A phenylalanine on a helix was the most distinctive residue of the binding site on the DUF2187 domain-containing protein from Vagococcus, the target of this nanobody design. Every effect on binding described here came from structures predicted by a model, not from laboratory experiments.

Target sequence: MIGVNKDNVELGEKYNCKTSLLEREFSGTIIAKYENTCIVELLSCAFEDSQKALEYNNRFVIGFNDLA

Starting nanobody: QVQLQESGGGLVAAGGSLRLSCAASGNVSNINTTGWYRQAPGKERELVASILDLDLEHYADSVKGRFTISRDNAKNTVYLAMASLKPEDTAVYYCAAQELIRSSGSGGGARWNMYWGQGTQVTVSS

Backbone model:
Amino acid sequence: MIGVNKDNVELGEKYNCKTSLLEREFSGTIIAKYENTCIVELLSCAFEDSQKALEYNNRFVIGFNDLA
Amino acid sequence: QVQLQESGGGLVAAGGSLRLSCAASGNVSNINTTGWYRQAPGKERELVASILDLDLEHYADSVKGRFTISRDNAKNTVYLAMASLKPEDTAVYYCAAQELIRSSGSGGGARWNMYWGQGTQVTVSS
Repeated sequence: MIGVNKDNVELGEKYNCKTSLLEREFSGTIIAKYENTCIVELLSCAFEDSQKALEYNNRFVIGFNDLA
Repeated sequence: QVQLQESGGGLVAAGGSLRLSCAASGNVSNINTTGWYRQAPGKERELVASILDLDLEHYADSVKGRFTISRDNAKNTVYLAMASLKPEDTAVYYCAAQELIRSSGSGGGARWNMYWGQGTQVTVSS
């Protein structure tokens, strides 16, 4: 089983994402890749995270180890 | 607009099982998170379970291991399978869905719309 890493992450593809900035995991699409992180645009999140996600403009810096 | 219709509630003995259904209709293409809340008399509405568009599931601690949320995208329907029911699970169960509305450009001007069903009663007798 190969985990998610820079080499197999694709721009525009959808992933489940972890961040300490929200209460629960969310899903979103990759809009930029860097050496150790990517920018994810949120598509869906837990009900209790909706307002917080808007405060971050629905975009998050996510390390590749926090993608699934 | 989105309409949510719950079904499957009823009276059941403790230890029993029920399966709730939430059928979504209307302009459903932008619904990304669907789930279930419940409200017992005199209590605040509480989240029971939710499912995101990549089938990421979340559960309240009080129902983990007993309830399972699932989705059939072909039918635009979300289910809540409830097992090992307890009198404490007695409540009106509401389907809820949220939609992310973008006004222009990616991420900018976004907002959430929340939709609710009318509720279905679940009563668990001792």

Residues were numbered sequentially along each chain, not by an antibody scheme. The target's Phe47 was surrounded by the nanobody's framework residues Tyr37 and Leu47 and by side chains from its CDR loops, while the neighboring target strand from Glu41 to Cys45 offered backbone hydrogen bonds. Each mutant was built on, and compared with, the best design so far, termed the baseline.

Leu52Gln, in CDR2, was computed to be favorable. The leucine had rested against the target's Phe26, Ser44 and Cys45. Glutamine stayed against Cys45 and hydrogen bonded to the backbone of target Glu25 and Ala46, while the nanobody's His58 gained a bond to target Arg24. An amide probably suited this spot because it could satisfy backbone groups that leucine could not. The mutant became the baseline.

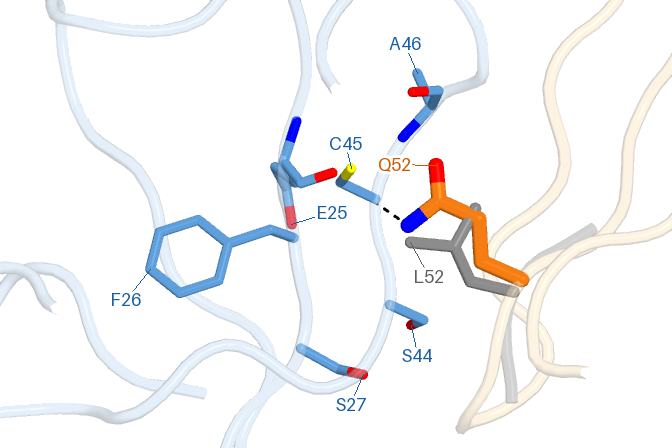
Leu52Gln near target Glu25, Phe26, Cys45 and Ala46, with the old side chain in gray, the new one in orange and target residues in blue. In every panel, a dashed line is a polar contact in that particular model; a bond that most other predictions lack is treated as absent in the text.

The pair Asp53Val/Met114Tyr was also computed to be favorable, and both replacements were carried forward. In CDR2, valine gave up the aspartate's salt bridge to target Lys14 and a backbone bond to Ser44, lying instead against Leu43 and Ser44. In CDR3, methionine had touched target Phe47, whereas tyrosine hydrogen bonded to the helix residues Ser50 and Gln51. The nanobody's Gln52 also traded its bond to target Ala46 for one to Ser44. Either replacement could have driven the gain, but the salt bridge appeared dispensable.

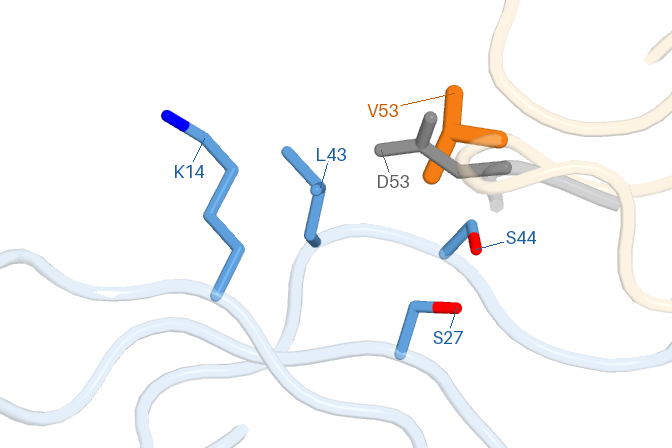
Asp53Val beside target Lys14, Leu43 and Ser44.

Leu56Pro/Gln98Lys was computed to be strongly unfavorable. In the baseline, Leu56 of CDR2 covered the target's Asn16, Glu25 and Phe26, and Gln98 of CDR3 bonded to the backbone of target Cys45 beside Phe47. The mutant could not be placed reliably on the target, leaving no new contacts to interpret. Proline may have distorted its loop, or lysine may have brought an unpaired charge into the interface.

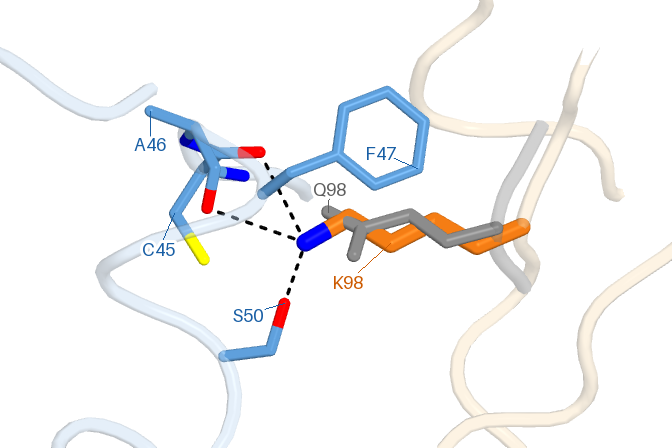
Gln98Lys with target Cys45, Ala46, Phe47 and Ser50.

For Asn32Gly/Leu56Val, the computed effect was unfavorable. Asn32, in CDR1, had bonded to the backbone of target Leu43 and leaned on Leu43 and Ser44, which glycine scarcely reached. The shorter valine retained target Asn16 but lost Glu25 and Phe26. New bonds from the nanobody's Gln52 and Val53 apparently did not compensate for the two smaller residues.

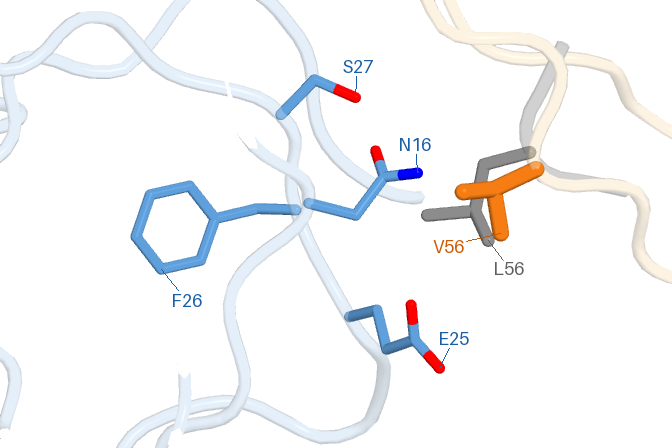
Leu56Val facing target Asn16, Glu25 and Phe26.

Leu56Asp, made alone, was computed to be unfavorable. The leucine's packing on target Asn16, Glu25 and Phe26 disappeared, and a carboxylate now lay close to that of Glu25. Both the lost nonpolar cover and the repulsion plausibly contributed.

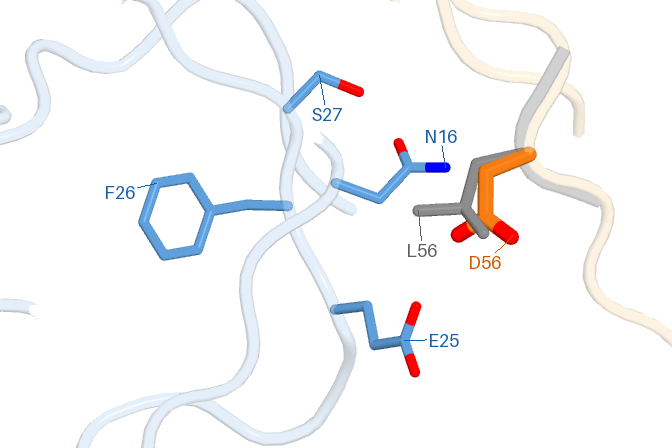
Leu56Asp near target Asn16, Glu25 and Phe26.

Thr33Asn/Ser50Glu was computed to be favorable and became the new baseline. In CDR1, asparagine reproduced the threonine's bond to the backbone of target Cys45 and its contact with Phe47. In CDR2, serine had only touched target Phe47, whereas glutamate also lay against Ala46 and bonded to the Phe47 backbone, despite approaching the like-charged Glu48. The added contacts pointed to the glutamate, although neither replacement was tested separately.

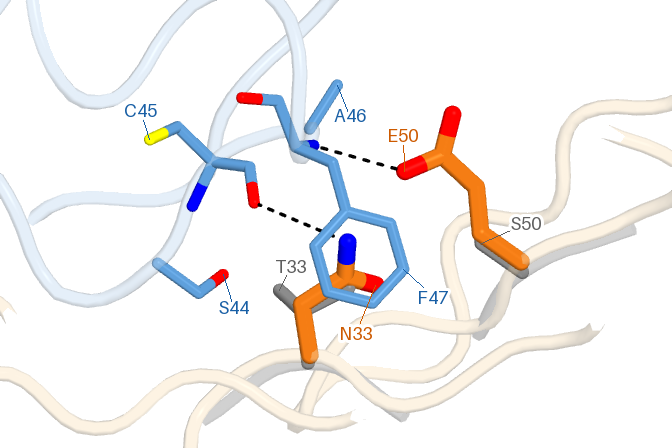
Thr33Asn/Ser50Glu around target Cys45, Ala46 and Phe47.

Gly107Arg, in CDR3, was computed to be neutral, and the baseline was kept. Neither glycine nor arginine made lasting contact with the target, so the added charge presumably had no partner.

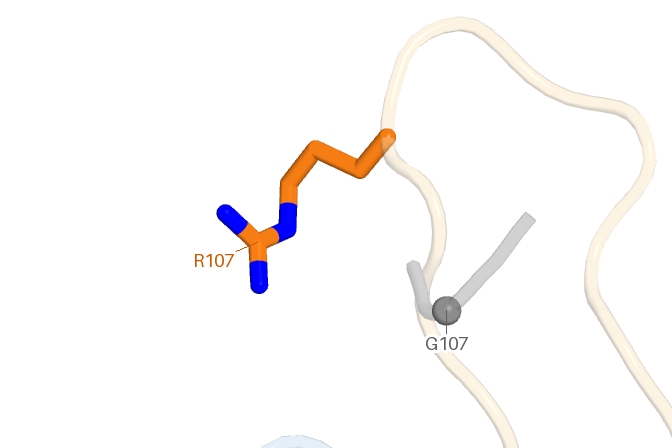
Gly107Arg, with the old nanobody laid onto the new pose and no target residue close enough to draw.

The combination Gln98Asn/Gly107Arg was computed to be unfavorable. Asparagine, one methylene shorter than glutamine, still touched target Phe47 but bonded to Ser50 of the target helix instead of the Cys45 backbone. The nanobody's Ala96 also lost Phe47, and its Tyr114 lost target Gln51. Since Arg107 again engaged nothing and had been neutral alone, position 98 was the likelier cause.

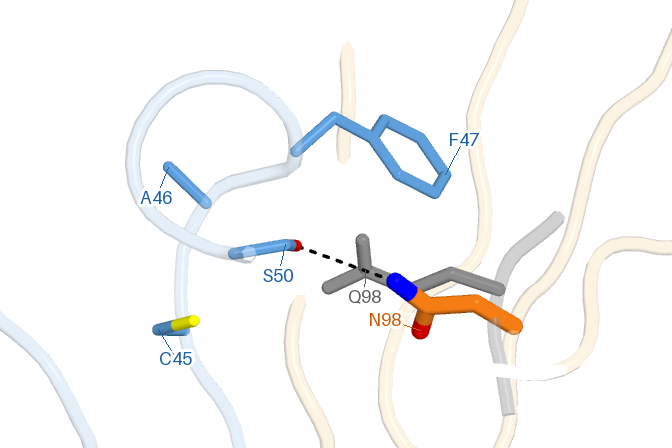
Gln98Asn among target Cys45, Phe47 and Ser50.

Gly108Arg was computed to make no appreciable difference and was not retained. This CDR3 position had no steady partner on the target before or after the replacement.

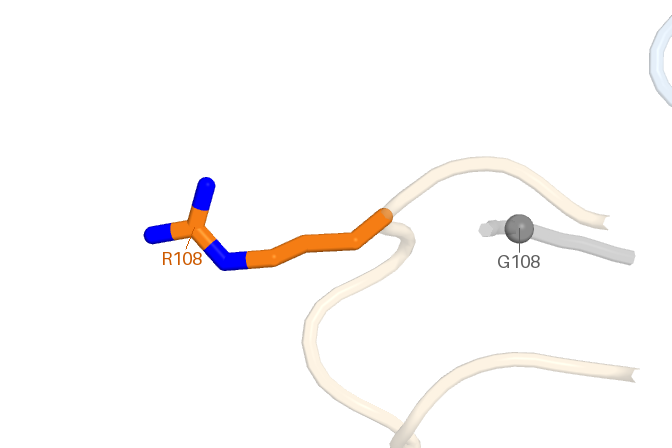
Gly108Arg, with the old nanobody superimposed on the new pose and no target residue near enough to show.

Glu57Thr, in CDR2, was likewise computed to be neutral and was set aside. Although it lay between the nanobody's contacting residues Leu56 and His58, neither side chain engaged the target consistently.

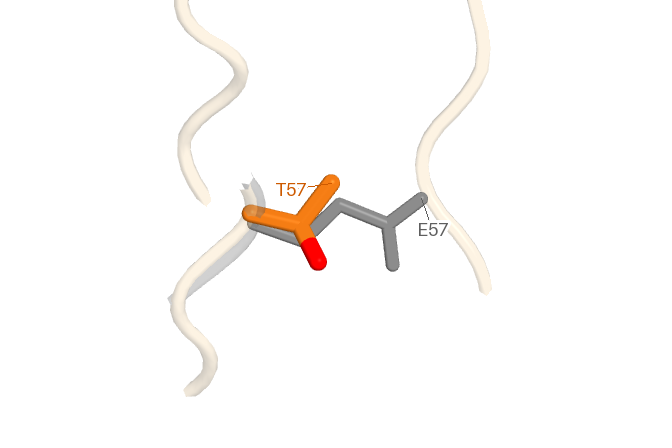
Glu57Thr, with no target residue within drawing range.

On its own, Gln98Asn was computed to be unfavorable. The bond to the target's Cys45 backbone again gave way to one with Ser50, while the nanobody's Ala96 left target Phe47 and its Leu54 left target Leu43. This isolated the replacement and suggested that the length of glutamine mattered, since the same amide on a shorter arm missed the strand.

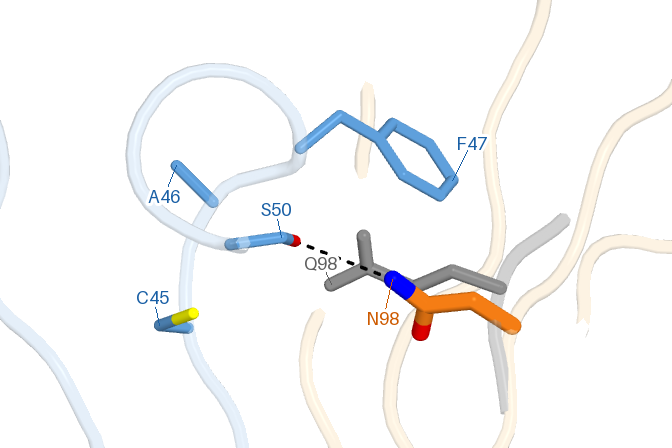
Gln98Asn alone, with target Cys45, Phe47 and Ser50.

With Thr34Met/Gln98Asn, the computed outcome was strongly unfavorable. Asn98 made the same exchange of target Cys45 for Ser50, while both threonine and methionine at CDR1 position 34 only grazed target Phe47. The penalty exceeded that of Gln98Asn alone, implicating the methionine, but the contacts did not explain why. Its bulk might have disturbed the nanobody's own packing.

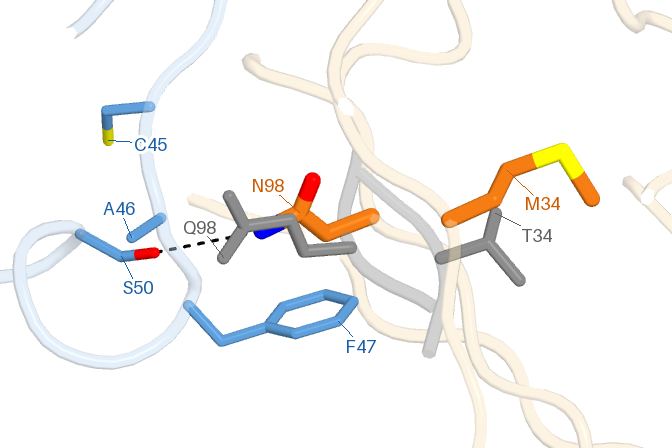
Thr34Met/Gln98Asn near target Cys45, Phe47 and Ser50.

Glu57Thr/Gln98Asn was computed to be unfavorable. Position 57 remained out of contact, and Asn98 once more bonded to target Ser50 in place of Cys45. Additional bonds from the nanobody's Gln52 to target Ser27 did not rescue the mutant, which behaved much like Gln98Asn alone.

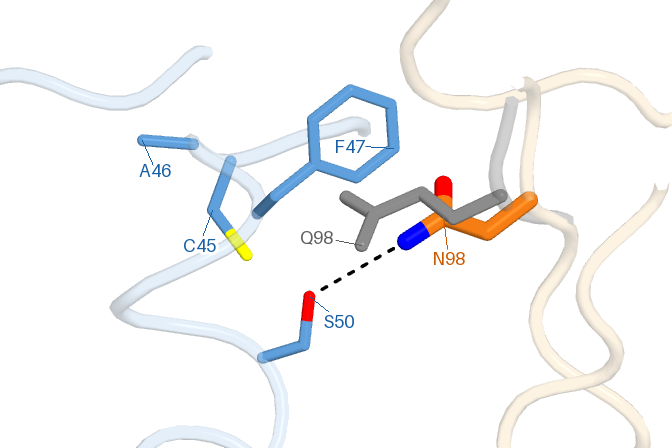
Gln98Asn in the Glu57Thr/Gln98Asn mutant, with target Cys45, Phe47 and Ser50.

The computed effect of Leu56Tyr/Gln98Gly was strongly unfavorable. Tyrosine rested on target Glu25 but lacked the leucine's contacts with Asn16 and Phe26, so a larger side chain did not cover more of the patch. Glycine forfeited the bond to target Cys45 and hardly met Phe47, which the nanobody's Ala96 also lost. The share of each replacement could not be separated.

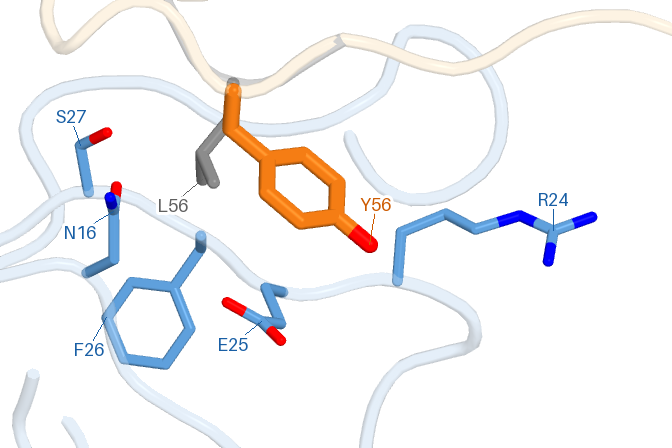
Leu56Tyr beside target Asn16, Glu25 and Phe26.

Asn32Ile/Thr34Val, both in CDR1, was computed to be strongly unfavorable. Isoleucine stayed against target Ser44 but had no polar group to keep the asparagine's bond to the Leu43 backbone. Valine, like threonine, only brushed target Phe47. Elsewhere, the nanobody's Tyr114 lost its bond to target Gln51. The missing bonds may have contributed, but did not obviously account for so large a decline.

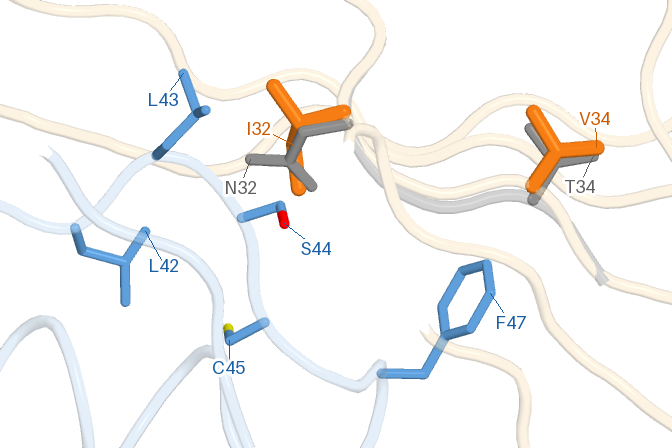
Asn32Ile/Thr34Val along target Leu43, Ser44 and Phe47.

Leu56Asn/Tyr114Phe was computed to be unfavorable. Asn56 formed hydrogen bonds with target Asn16 and Ser27 but gave up the leucine's packing on Glu25 and Phe26. Phe114, lacking the tyrosine hydroxyl, lost the bonds to target Ser50 and Gln51 and made only glancing contact. The new polar contacts apparently did not repay these combined losses.

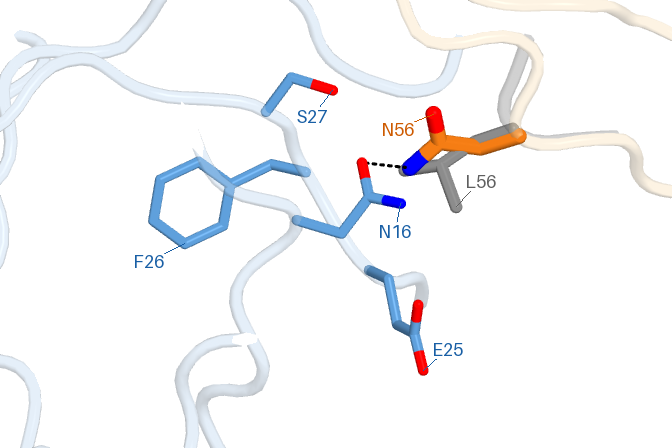
Leu56Asn with target Asn16, Glu25, Phe26 and Ser27.

For Asn32Asp/Leu100Phe, the result was computed to be unfavorable. Aspartate remained against target Ser44, but its hydrogen bond went to the backbone of Cys45 rather than Leu43, perhaps because a carboxylate cannot donate a bond as an amide does. In CDR3, phenylalanine settled on target Asn58, which leucine had barely reached, yet this added contact brought no net benefit to the pair.

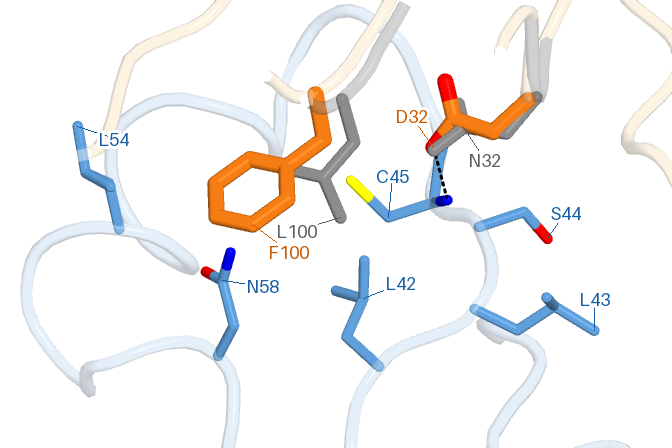
Asn32Asp/Leu100Phe near target Leu43, Ser44, Cys45 and Asn58.

Val53Leu/Leu56Lys was computed to be strongly unfavorable. Leu53 kept the valine's contact with target Leu43 and added a backbone bond to Ser44, although the nanobody's Leu54 lost Leu43. Lys56 formed a salt bridge with target Glu25 at the expense of packing on Asn16, Glu25 and Phe26. Taken with Leu56Asp, this suggested that neither charge substituted for leucine's fit, though a cost from Leu53 could not be excluded.

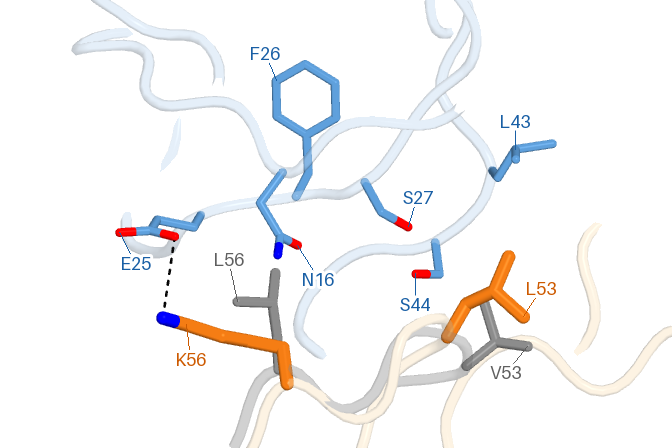
Val53Leu/Leu56Lys with target Asn16, Glu25, Phe26 and Leu43.

Asn32Arg/Val53Ala was computed to be unfavorable. Arginine preserved the bond to the target's Leu43 backbone, and alanine still touched Leu43, so the local contacts offered little explanation. Farther away, however, the nanobody's Gln98 switched from target Cys45 to Ser50, and its Tyr114 lost target Gln51. The resemblance to the Gln98Asn mutants suggested an indirect disturbance of CDR3.

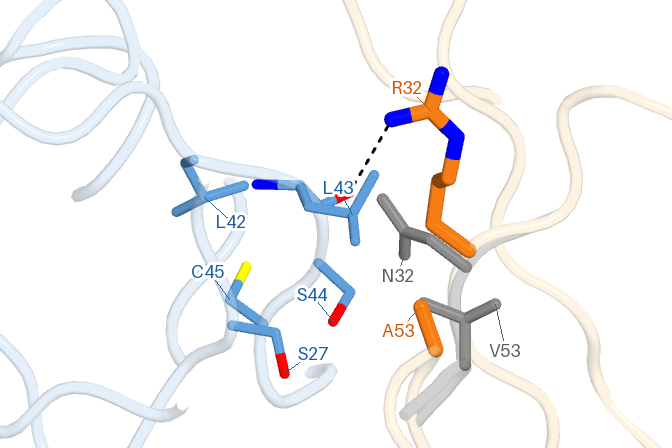
Asn32Arg/Val53Ala against target Leu43, Ser44 and Cys45.

The best design overall therefore carried Leu52Gln, Asp53Val/Met114Tyr and Thr33Asn/Ser50Glu. It was computed to be far more favorable than the starting nanobody, and its interface was predicted with confidence.

Final nanobody: QVQLQESGGGLVAAGGSLRLSCAASGNVSNINNTGWYRQAPGKERELVAEIQVLDLEHYADSVKGRFTISRDNAKNTVYLAMASLKPEDTAVYYCAAQELIRSSGSGGGARWNYYWGQGTQVTVSS

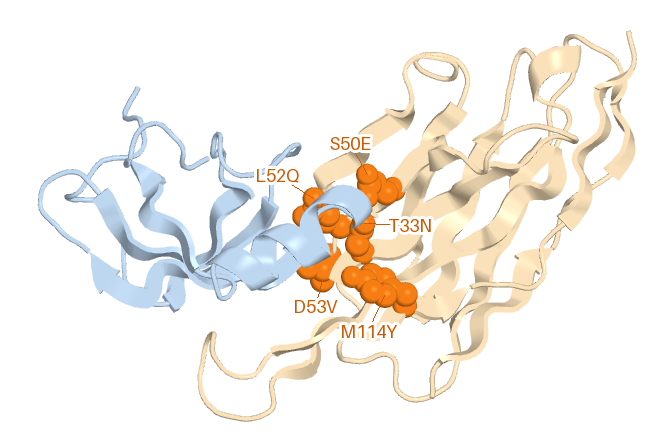
The final complex, with the target in pale blue, the nanobody in pale orange and side chains differing from the start as orange spheres.

Overall, the predictions favored a binder that enclosed the target's Phe47 and hydrogen bonded to the backbone around it. The nanobody's Asn33, Tyr37, Leu47, Glu50, Ala96 and Gln98 formed that enclosure, and its Asn32, Asn33, Glu50 and Gln52 supplied polar side chains for the backbone. The clearest preferences were glutamine over leucine at 52 and glutamine over asparagine at 98, where it reached target Cys45. Nonpolar Val53 and Leu54 covered target Leu43, Leu56 fitted the patch formed by target Asn16, Glu25 and Phe26, and the hydroxyl-bearing Tyr114 engaged the target helix. The nanobody's His58, Arg102 and Trp112 also contributed contacts but were never varied.

The predictions argued against shortening the nanobody's Gln98 or placing an acid at 56. Every mutant that otherwise replaced Leu56, or altered Asn32 or Thr34, also fared worse, though always with another replacement present. Changes at the noncontacting positions 57, 107 and 108 offered no computed gain, and side chains that fitted the surface and satisfied its backbone appeared to matter more than complementary charge.